The target was a bacterial CRM domain-containing protein.

Target sequence (residues cited without a prefix): MTGKQKRFLRALASTMPAVVMIGKGGLEDAVIDSARAAITARELIKVKVLNNAPVDPEETFEELADMLGAELVQVIGHNGVLYKAKKDPKIILPR

Starting antibody Fv (heavy chain H: and light chain L:, each numbered sequentially): VH: QITLKESGPTLVKPTQTLTLTCTVSGFSLTIRNIHWIRQPPGKALEWLGVIRHDGSTDYNAAFMSRLTITKDNSKNQVVLTMNNMDPVDTATYYCARSLQSTRYFTYWGQGTLVTVSS VL: DIQMTQSPSSLSASVGDRVTITCKASQDIDIDLAWYQQKPGKAPKLLIYDADQRRTGVPDRFSGSGYGTDFTFTISSLQPEDIATYFCQQAYELPLTFGQGTKLEIK

The two are predicted to dock like this:
């Protein structure tokens, strides 16, 4: 992705609520399945590592992105933004 | 939890071969790229090369005639070999890992100073 | 190879001052630029990536901006613990190259 495309995705994500929460159980199967369903449906999702989770947010988002085949677009505190285009993309990236 | 640590000799004579080992923990070498970067005393950082998750390598052209990077995924080790050392090669040598497959170094070893002198 | 030129090479400022460091690339590198802090005897610490993205855990007094060839790093209110050398790095193409550094001192 170009810098323009990255900045576009970050702007879109800036007002989005987190739709996947990572809690005390970390990246357990149910969480990974929820994130996979969400990113497949939406292409761009925000994920939150809850304050009580015994995991490092940056490392957790990196691992989740790998498992989903997604790009880790941004990490802000306990929030991570992941992107994976559909075969027929909903989100049209700028040139 | 993610750590990198350089090990090897701290003193090398001119013309000798330097071998440094980077031992990693908290992640797999099968999914991440490892870079070697050095810093001569009081000078800017110099990128030496990379070994990728798939084993492919790229080297800085200034060093590639005498530089080899290899790894053993099962031992969590990446090895830098640099032939024909010279006093100008005196530097602190780092191994580093990036965030995903980016080229920004989020995790560094502590570094090891290698002195090249008679 | 892409040459990274930092300015200034050193500077001295007081606690609370706004500090600005610039980095110029010899060719267009898009946003593919990082800023590092390095204290004596330590490995560099990544502060900013993609020109303006603060790494998690980095205080918000540190910021970056720019695209193309001209990039700026700012400390909005200098703190005593910010004494260090600061480097830019381009991530656009191999070989990766670094600025010569800016040594920051407190008056």
């Amino acid at each position: 992705m170009t810098g323009k495309q990255k900045r576009f995705l970050r702007a879109l994500a800036s007002t989005m609520p987190a739709v996947v929460m990572i809690g005390k159980g970390g990246l357990e199967d149910a969480v990974i399945d929820s994130a996979r369903a969400a990113i497949t449906a939406r292409e761009l999702i925000k994920v939150k590592v809850l304050n009580n989770a015994p995991v490092d947010p940056e490392e957790t988002f990196e691992e989740l992105a790998d498992m989903l085949g997604a790009e880790l677009v941004q990490v802000i505190g306990h929030n991570g933004v992941l992107y994976k285009a559909k075969k027929d993309p909903k989100i049209i990236l700028p040139r | 939890q993610i750590t990198l640590k350089e090990s090897g000799p701290t003193l090398v004579k001119p013309t000798q071969t330097l071998t440094l080992t980077c031992t990693v923990s908290g992640f797999s070498l099968t999914i991440r790229n490892i870079h070697w970067i050095r810093q001569p005393p009081g000078k800017a950082l110099e990128w030496l090369g990379v070994i990728r998750h798939d084993g492919s390598t790229d080297y800085n052209a200034a060093f590639m005639s005498r530089l080899t990077i290899t790894k053993d995924n099962s031992k969590n080790q990446v090895v830098l070999t640099m032939n024909n050392m010279d006093p100008v090669d005196t530097a602190t040598y780092y191994c580093a890992r990036s965030l995903q497959s980016t080229r920004y170094f989020t995790y560094w070893g502590q570094g090891t100073l290698v002195t090249v002198s008679s | 190879d892409i040459q990274m030129t930092q300015s200034p090479s050193s500077l001295s400022a007081s606690v609370g001052d706004r500090v600005t460091i610039t980095c110029k690339a010899s060719q267009d590198i898009d946003i593919d630029l990082a800023w590092y802090q390095q204290k004596p005897g330590k490995a560099p610490k990544l502060l900013i990536y993609d020109a303006d993205q603060r790494r998690t855990g980095v205080p918000d007094r540190f910021s970056g901006s720019g695209y193309g060839t001209d990039f700026t790093f700012t400390i909005s209110s200098l703190q005593p613990e910010d004494i260090a050398t600061y480097f830019c790095q381009q991530a656009y193409e191999l070989p990766l190259t670094f600025g010569q550094g800016t040594k920051l001192e407190i008056k």

All binding outcomes were computed from predicted structures, and neither was measured.

Candidate 1 substituted L to A at position H:99 and I to E at position L:31. Owing to this pair, the predicted complex weakened greatly. H:L99 in CDR-H3 had rested against target E58 and E62, and L:I31 in CDR-L1 against G3 and R7. The candidate could not be placed reliably, so lost packing was only a possible cause. The starting design remained the incumbent.

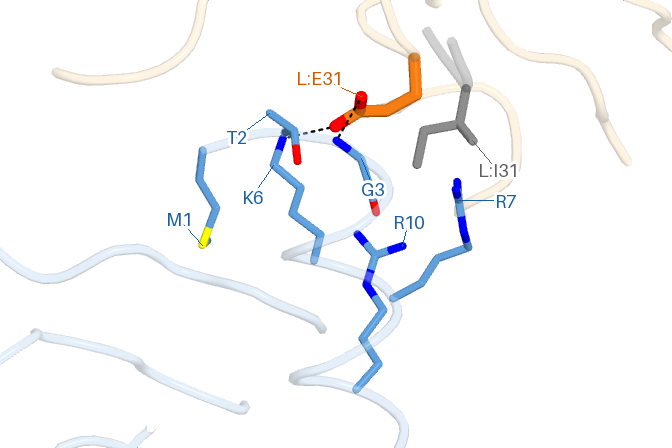
I to E at position L:31 near target G3, K6 and R7, with the old side chain gray, the new one orange and target residues blue. These views use one predicted model apiece and draw its polar contacts as dashes; the description keeps to bonds found in a majority of the models.

Candidate 2 carried D to Y at position L:30 and D to W at position L:50. The predicted outcome was a large loss of affinity. L:D30 had hydrogen-bonded to the G3 backbone, while L:D50 in CDR-L2 had formed salt bridges with K6 and R10. No dependable pose emerged, but neither aromatic residue could supply negative charge to that basic helix.

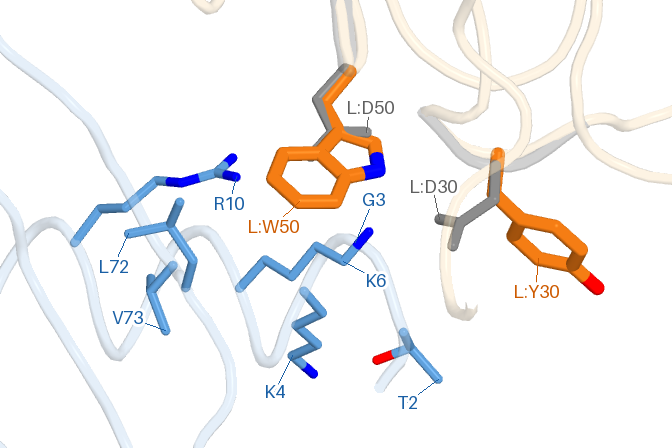
D to Y at position L:30 and D to W at position L:50, overlaid on the earlier pose near G3, K6 and R10.

Candidate 3 combined R to N at position H:32 with L to V at position H:99. Judged against the incumbent, its modelled hold was looser. H:R32 in CDR-H1 had bridged to E62 and D66, whereas asparagine only grazed E59. Valine kept the packing on E58 and E62. The pose shifted, and H:R97 traded E62 for E58. Lost charge pairing may have contributed.

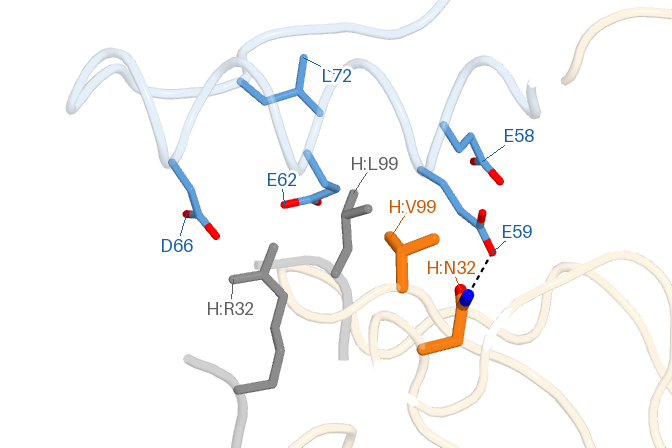
R to N at position H:32 and L to V at position H:99, with E58, E59, E62 and D66.

Candidate 4 changed Q to R at position L:53 and R to N at position L:54. With these substitutions, the predicted complex seemed far more loosely bound. L:Q53 had lain against R10 and hydrogen-bonded to Q74, while L:R54 had scarcely reached V75. The new binding mode was uncertain, although an arginine beside R10 could have been repelled.

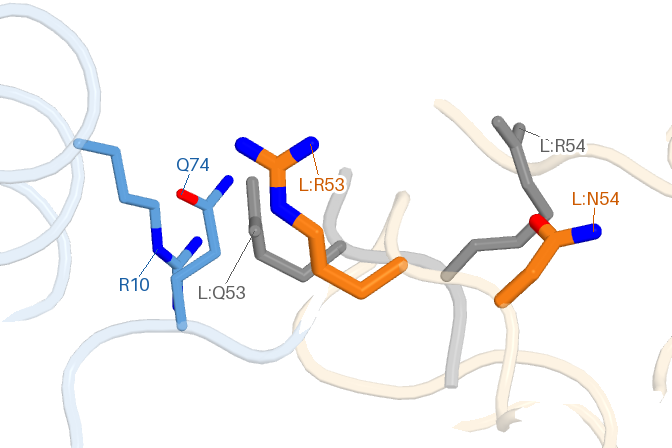
Q to R at position L:53 and R to N at position L:54, with R10 and Q74.

Candidate 5 introduced I to L at position H:31 and Q to Y at position L:53. Together they weakened the modelled complex sharply. Both residues at H:31 only brushed D66. Tyrosine packed against Q74 and bonded to the V75 backbone, but gave up the R10 contact and the Q74 hydrogen bond, possibly a poor exchange.

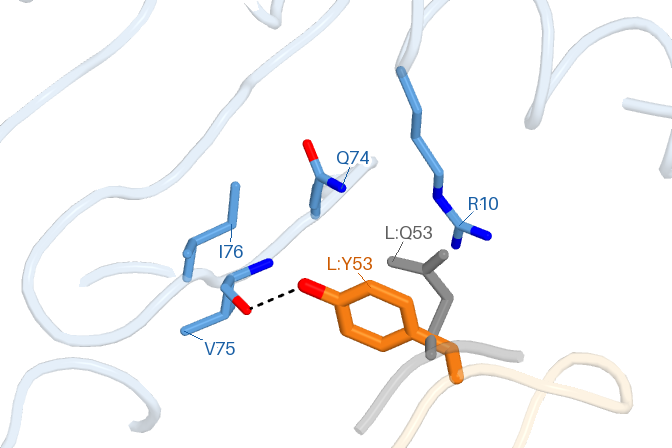
Q to Y at position L:53, with R10, Q74 and V75.

For candidate 6, R to T at position H:32 and I to L at position L:31, the prediction was a steep fall in affinity. Threonine lacked the charge that had paired with E62 and D66, and leucine reshaped a side chain that had fitted against G3 and R7. Without a trustworthy pose, the new contacts were unknown.

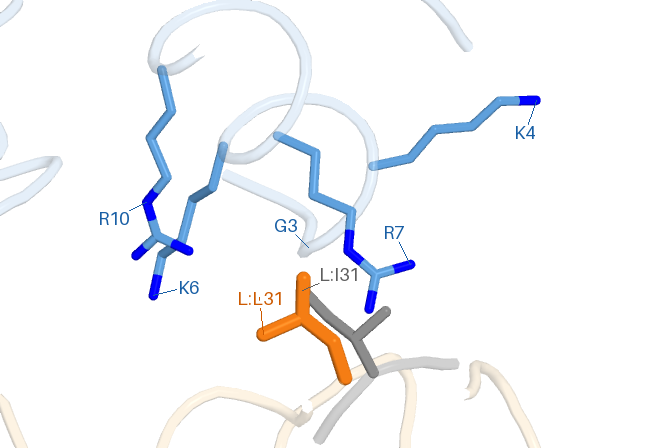
I to L at position L:31, with G3, K6 and R7.

Candidate 7 paired R to K at position H:32 with I to V at position L:31. Its predicted grip was much looser than the incumbent's. Lysine kept the E62 salt bridge but not the one to D66, and valine touched G3 but no longer R7. A new bridge from H:R97 to E59 apparently did not compensate.

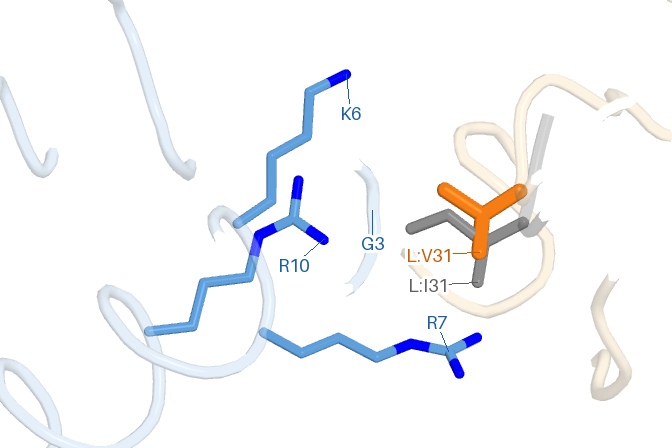
I to V at position L:31, with G3 and R7.

Candidate 8 carried R to K at position H:32 and L to Q at position H:99. With both, the modelled complex seemed more tightly bound, and this became the incumbent. In a shifted pose, both new residues hydrogen-bonded to the E62 backbone and lay against D66, with which lysine also formed a salt bridge. H:Q100 moved its backbone bond from E62 to D66, H:I31 met E63, and L:I31 and L:D52 released R7. Glutamine offered a hydrogen bond that leucine's side chain could not, which may have favored this arrangement, although its effect was not isolated.

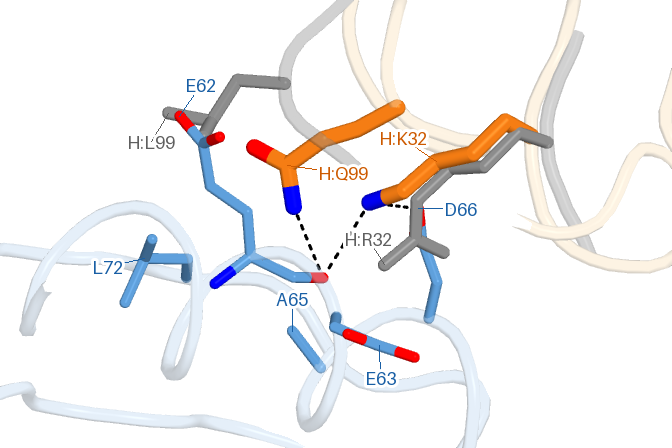
R to K at position H:32 and L to Q at position H:99 near E62, E63 and D66, with the old binder overlaid on the new pose.

Candidate 9 substituted Y to F at position L:49 and D to N at position L:50. Owing to these changes, the computed complex weakened greatly. Framework position L:49 stayed marginal to E58. Asparagine replaced the salt bridges to K6 and R10 with a hydrogen bond to K6, and L:Q53 left R10. This suggested that charge mattered at L:50.

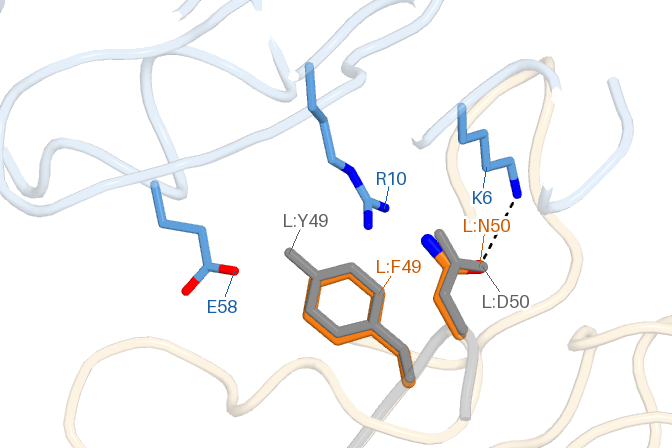
Y to F at position L:49 and D to N at position L:50, with K6, R10 and E58.

Candidate 10 changed D to V at position L:30 and I to N at position L:31. The predicted result was a large drop in affinity. The original residues had covered T2 and G3, with aspartate bonding to the G3 backbone. Valine's side chain could not make that bond, but no reliable structure showed the consequences.

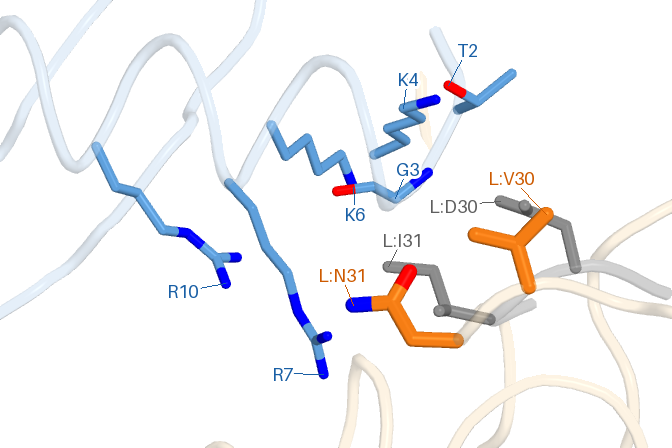
D to V at position L:30 and I to N at position L:31, with T2 and G3.

Candidate 11 combined K to S at position H:32 with Y to H at position L:49. Its predicted hold was about as firm as that of the incumbent, which was retained. Serine hardly reached D66, histidine made no lasting contact, and H:R97 lost E62. H:I31 moved from E63 onto D66, perhaps offsetting the missing lysine.

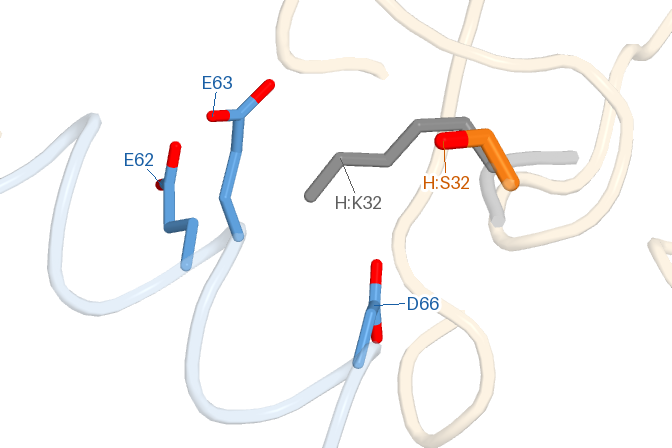
K to S at position H:32, with E62, E63 and D66.

Candidate 12 introduced R to T at position L:55 and T to N at position L:56. With these CDR-L2 substitutions, the modelled complex seemed much more loosely bound. The arginine's salt bridges to E58 and E62 disappeared. Asparagine preserved packing and a backbone bond to E58, but not threonine's side-chain hydrogen bond. These polar links probably helped anchor the acidic helix.

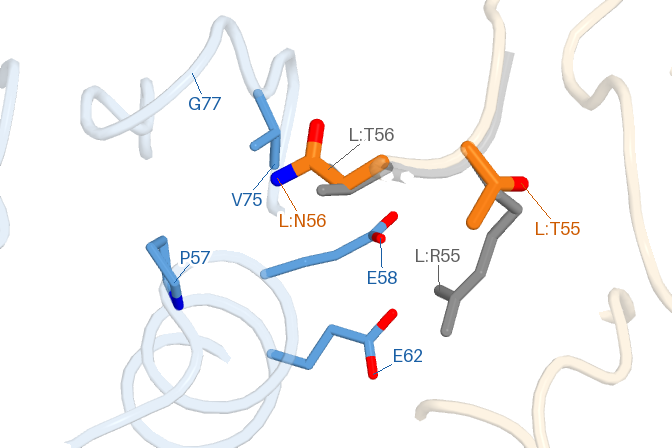
R to T at position L:55 and T to N at position L:56, with E58 and E62.

Candidate 13 changed T to S at position H:106 and Y to F at position H:107. The predicted complex stayed about as stable as before, and the incumbent was kept. H:106 remained peripheral to E62. Phenylalanine still leaned on E59 without tyrosine's hydrogen bond, suggesting that the hydroxyl added little.

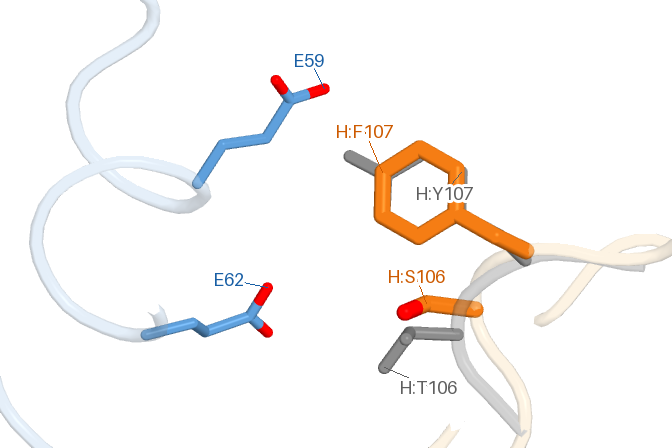
T to S at position H:106 and Y to F at position H:107, with E59 and E62.

For candidate 14, S to R at position H:101 and D to F at position L:50, the computed outcome was a large loss of affinity. Where serine had skimmed A70 and E71, arginine packed against G69 and E71 and bonded to the G69 backbone. Phenylalanine still touched K6 but forfeited the bridges to K6 and R10, and H:K32 and H:R97 lost bonds to E62. Those losses plausibly outweighed the gains.

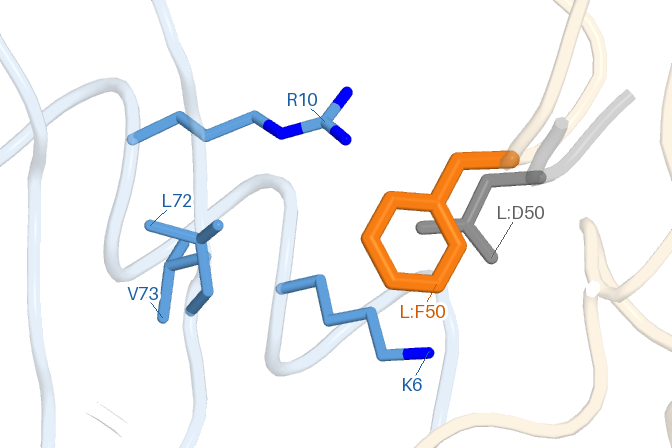
D to F at position L:50, with K6 and R10.

Candidate 15 paired K to R at position H:32 with Q to T at position H:99. Against the incumbent, its modelled hold was looser. Arginine bridged to E59, E62 and D66, but threonine kept only the packing on E62. The pose moved, restoring light-chain contacts with R7 and removing hydrogen bonds to the E62 and D66 backbones. Extra salt bridges apparently could not replace them.

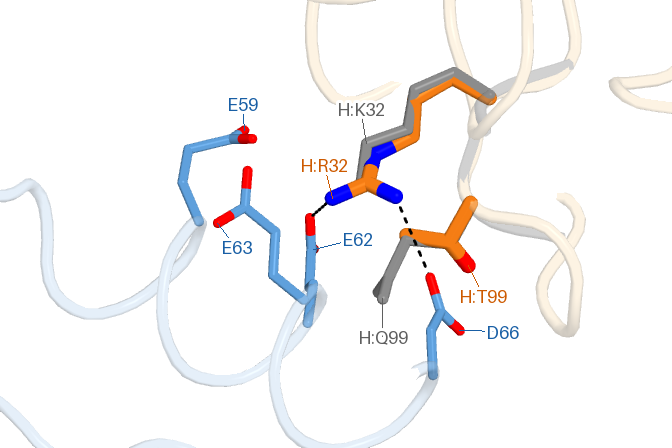
K to R at position H:32 and Q to T at position H:99 near E59, E62 and D66, with the old binder overlaid on the new pose.

Candidate 16 carried I to D at position H:31 and D to E at position L:50. With this pair, the predicted complex seemed far less tightly bound. Glutamate retained the bridges to K6 and R10, but aspartate lost the packing on E63. The binder shifted, breaking bridges from H:K32 to D66 and H:R97 to E62. Repulsion of H:D31 by the acidic helix, the longer L:E50, or both could have been responsible.

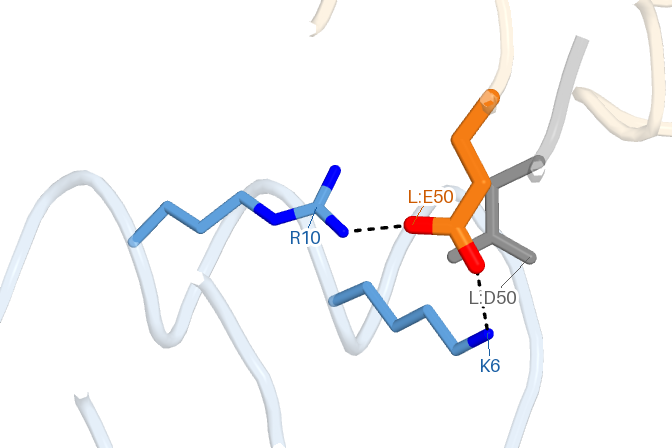
D to E at position L:50, with K6 and R10.

Candidate 17 substituted I to L at position H:31 and S to K at position H:101. Owing to these changes, the predicted complex strengthened, and it became the incumbent. Leucine packed against M67 instead of E63, and lysine lay along A70 and E71, which serine had hardly reached. H:R97 gained a bridge to E59, while H:Y107 lost its packing there. Improved reach was a plausible explanation, but neither substitution could be credited alone.

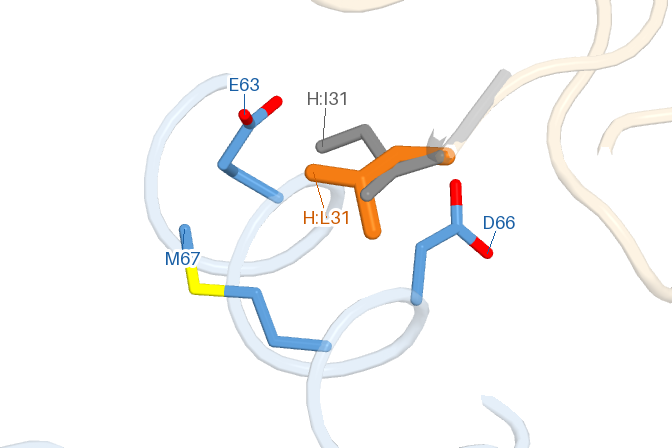
I to L at position H:31, with E63, D66 and M67.

Candidate 18 changed R to Y at position H:97 and D to H at position L:30. A large loss of affinity was predicted. H:R97 had bridged to E59 and E62, and L:D30 had contacted T2 and the G3 backbone. Removing charges complementary to each patch may have hurt, although the model settled on no clear pose.

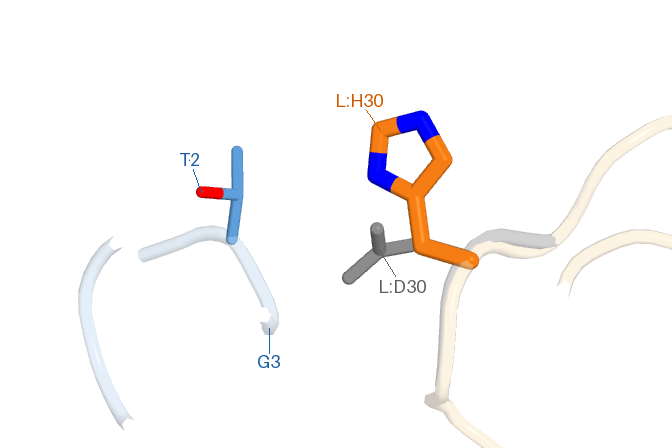
D to H at position L:30, overlaid on the earlier pose near T2 and G3.

Candidate 17 was the best design overall, carrying H:L31, H:K32, H:Q99 and H:K101 with an unchanged light chain. Its interface was modelled with confidence, and its predicted binding was far better than at the start.

Final sequence: VH: QITLKESGPTLVKPTQTLTLTCTVSGFSLTLKNIHWIRQPPGKALEWLGVIRHDGSTDYNAAFMSRLTITKDNSKNQVVLTMNNMDPVDTATYYCARSQQKTRYFTYWGQGTLVTVSS VL: DIQMTQSPSSLSASVGDRVTITCKASQDIDIDLAWYQQKPGKAPKLLIYDADQRRTGVPDRFSGSGYGTDFTFTISSLQPEDIATYFCQQAYELPLTFGQGTKLEIK

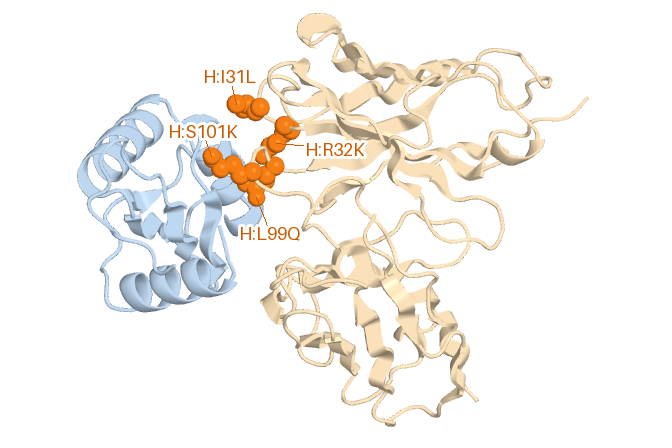
The whole final complex, with the target pale blue, the binder pale orange and side chains differing from the start as orange spheres.

Overall, the predictions favored complementing both charged faces of the target. The acidic helix from E58 to D66 suited basic H:R97 and L:R55, with hydrogen bonds from H:Q99, H:Q100 and L:T56. Beside them, leucine at H:31 against M67 and lysine at H:101 against A70 and E71 were favored together. The basic N-terminal region suited aspartate at L:50 for K6 and R10, glutamine at L:53, and L:D30 with L:I31 over T2 and G3. Lysine fitted H:32, though serine there was tolerated in one pairing, as was phenylalanine at H:107. Because substitutions came in pairs, these assignments remained inferences. The predictions argued against neutralizing L:50, L:55 or H:97, altering L:30, L:31 or L:53, and placing an acid beside the acidic helix.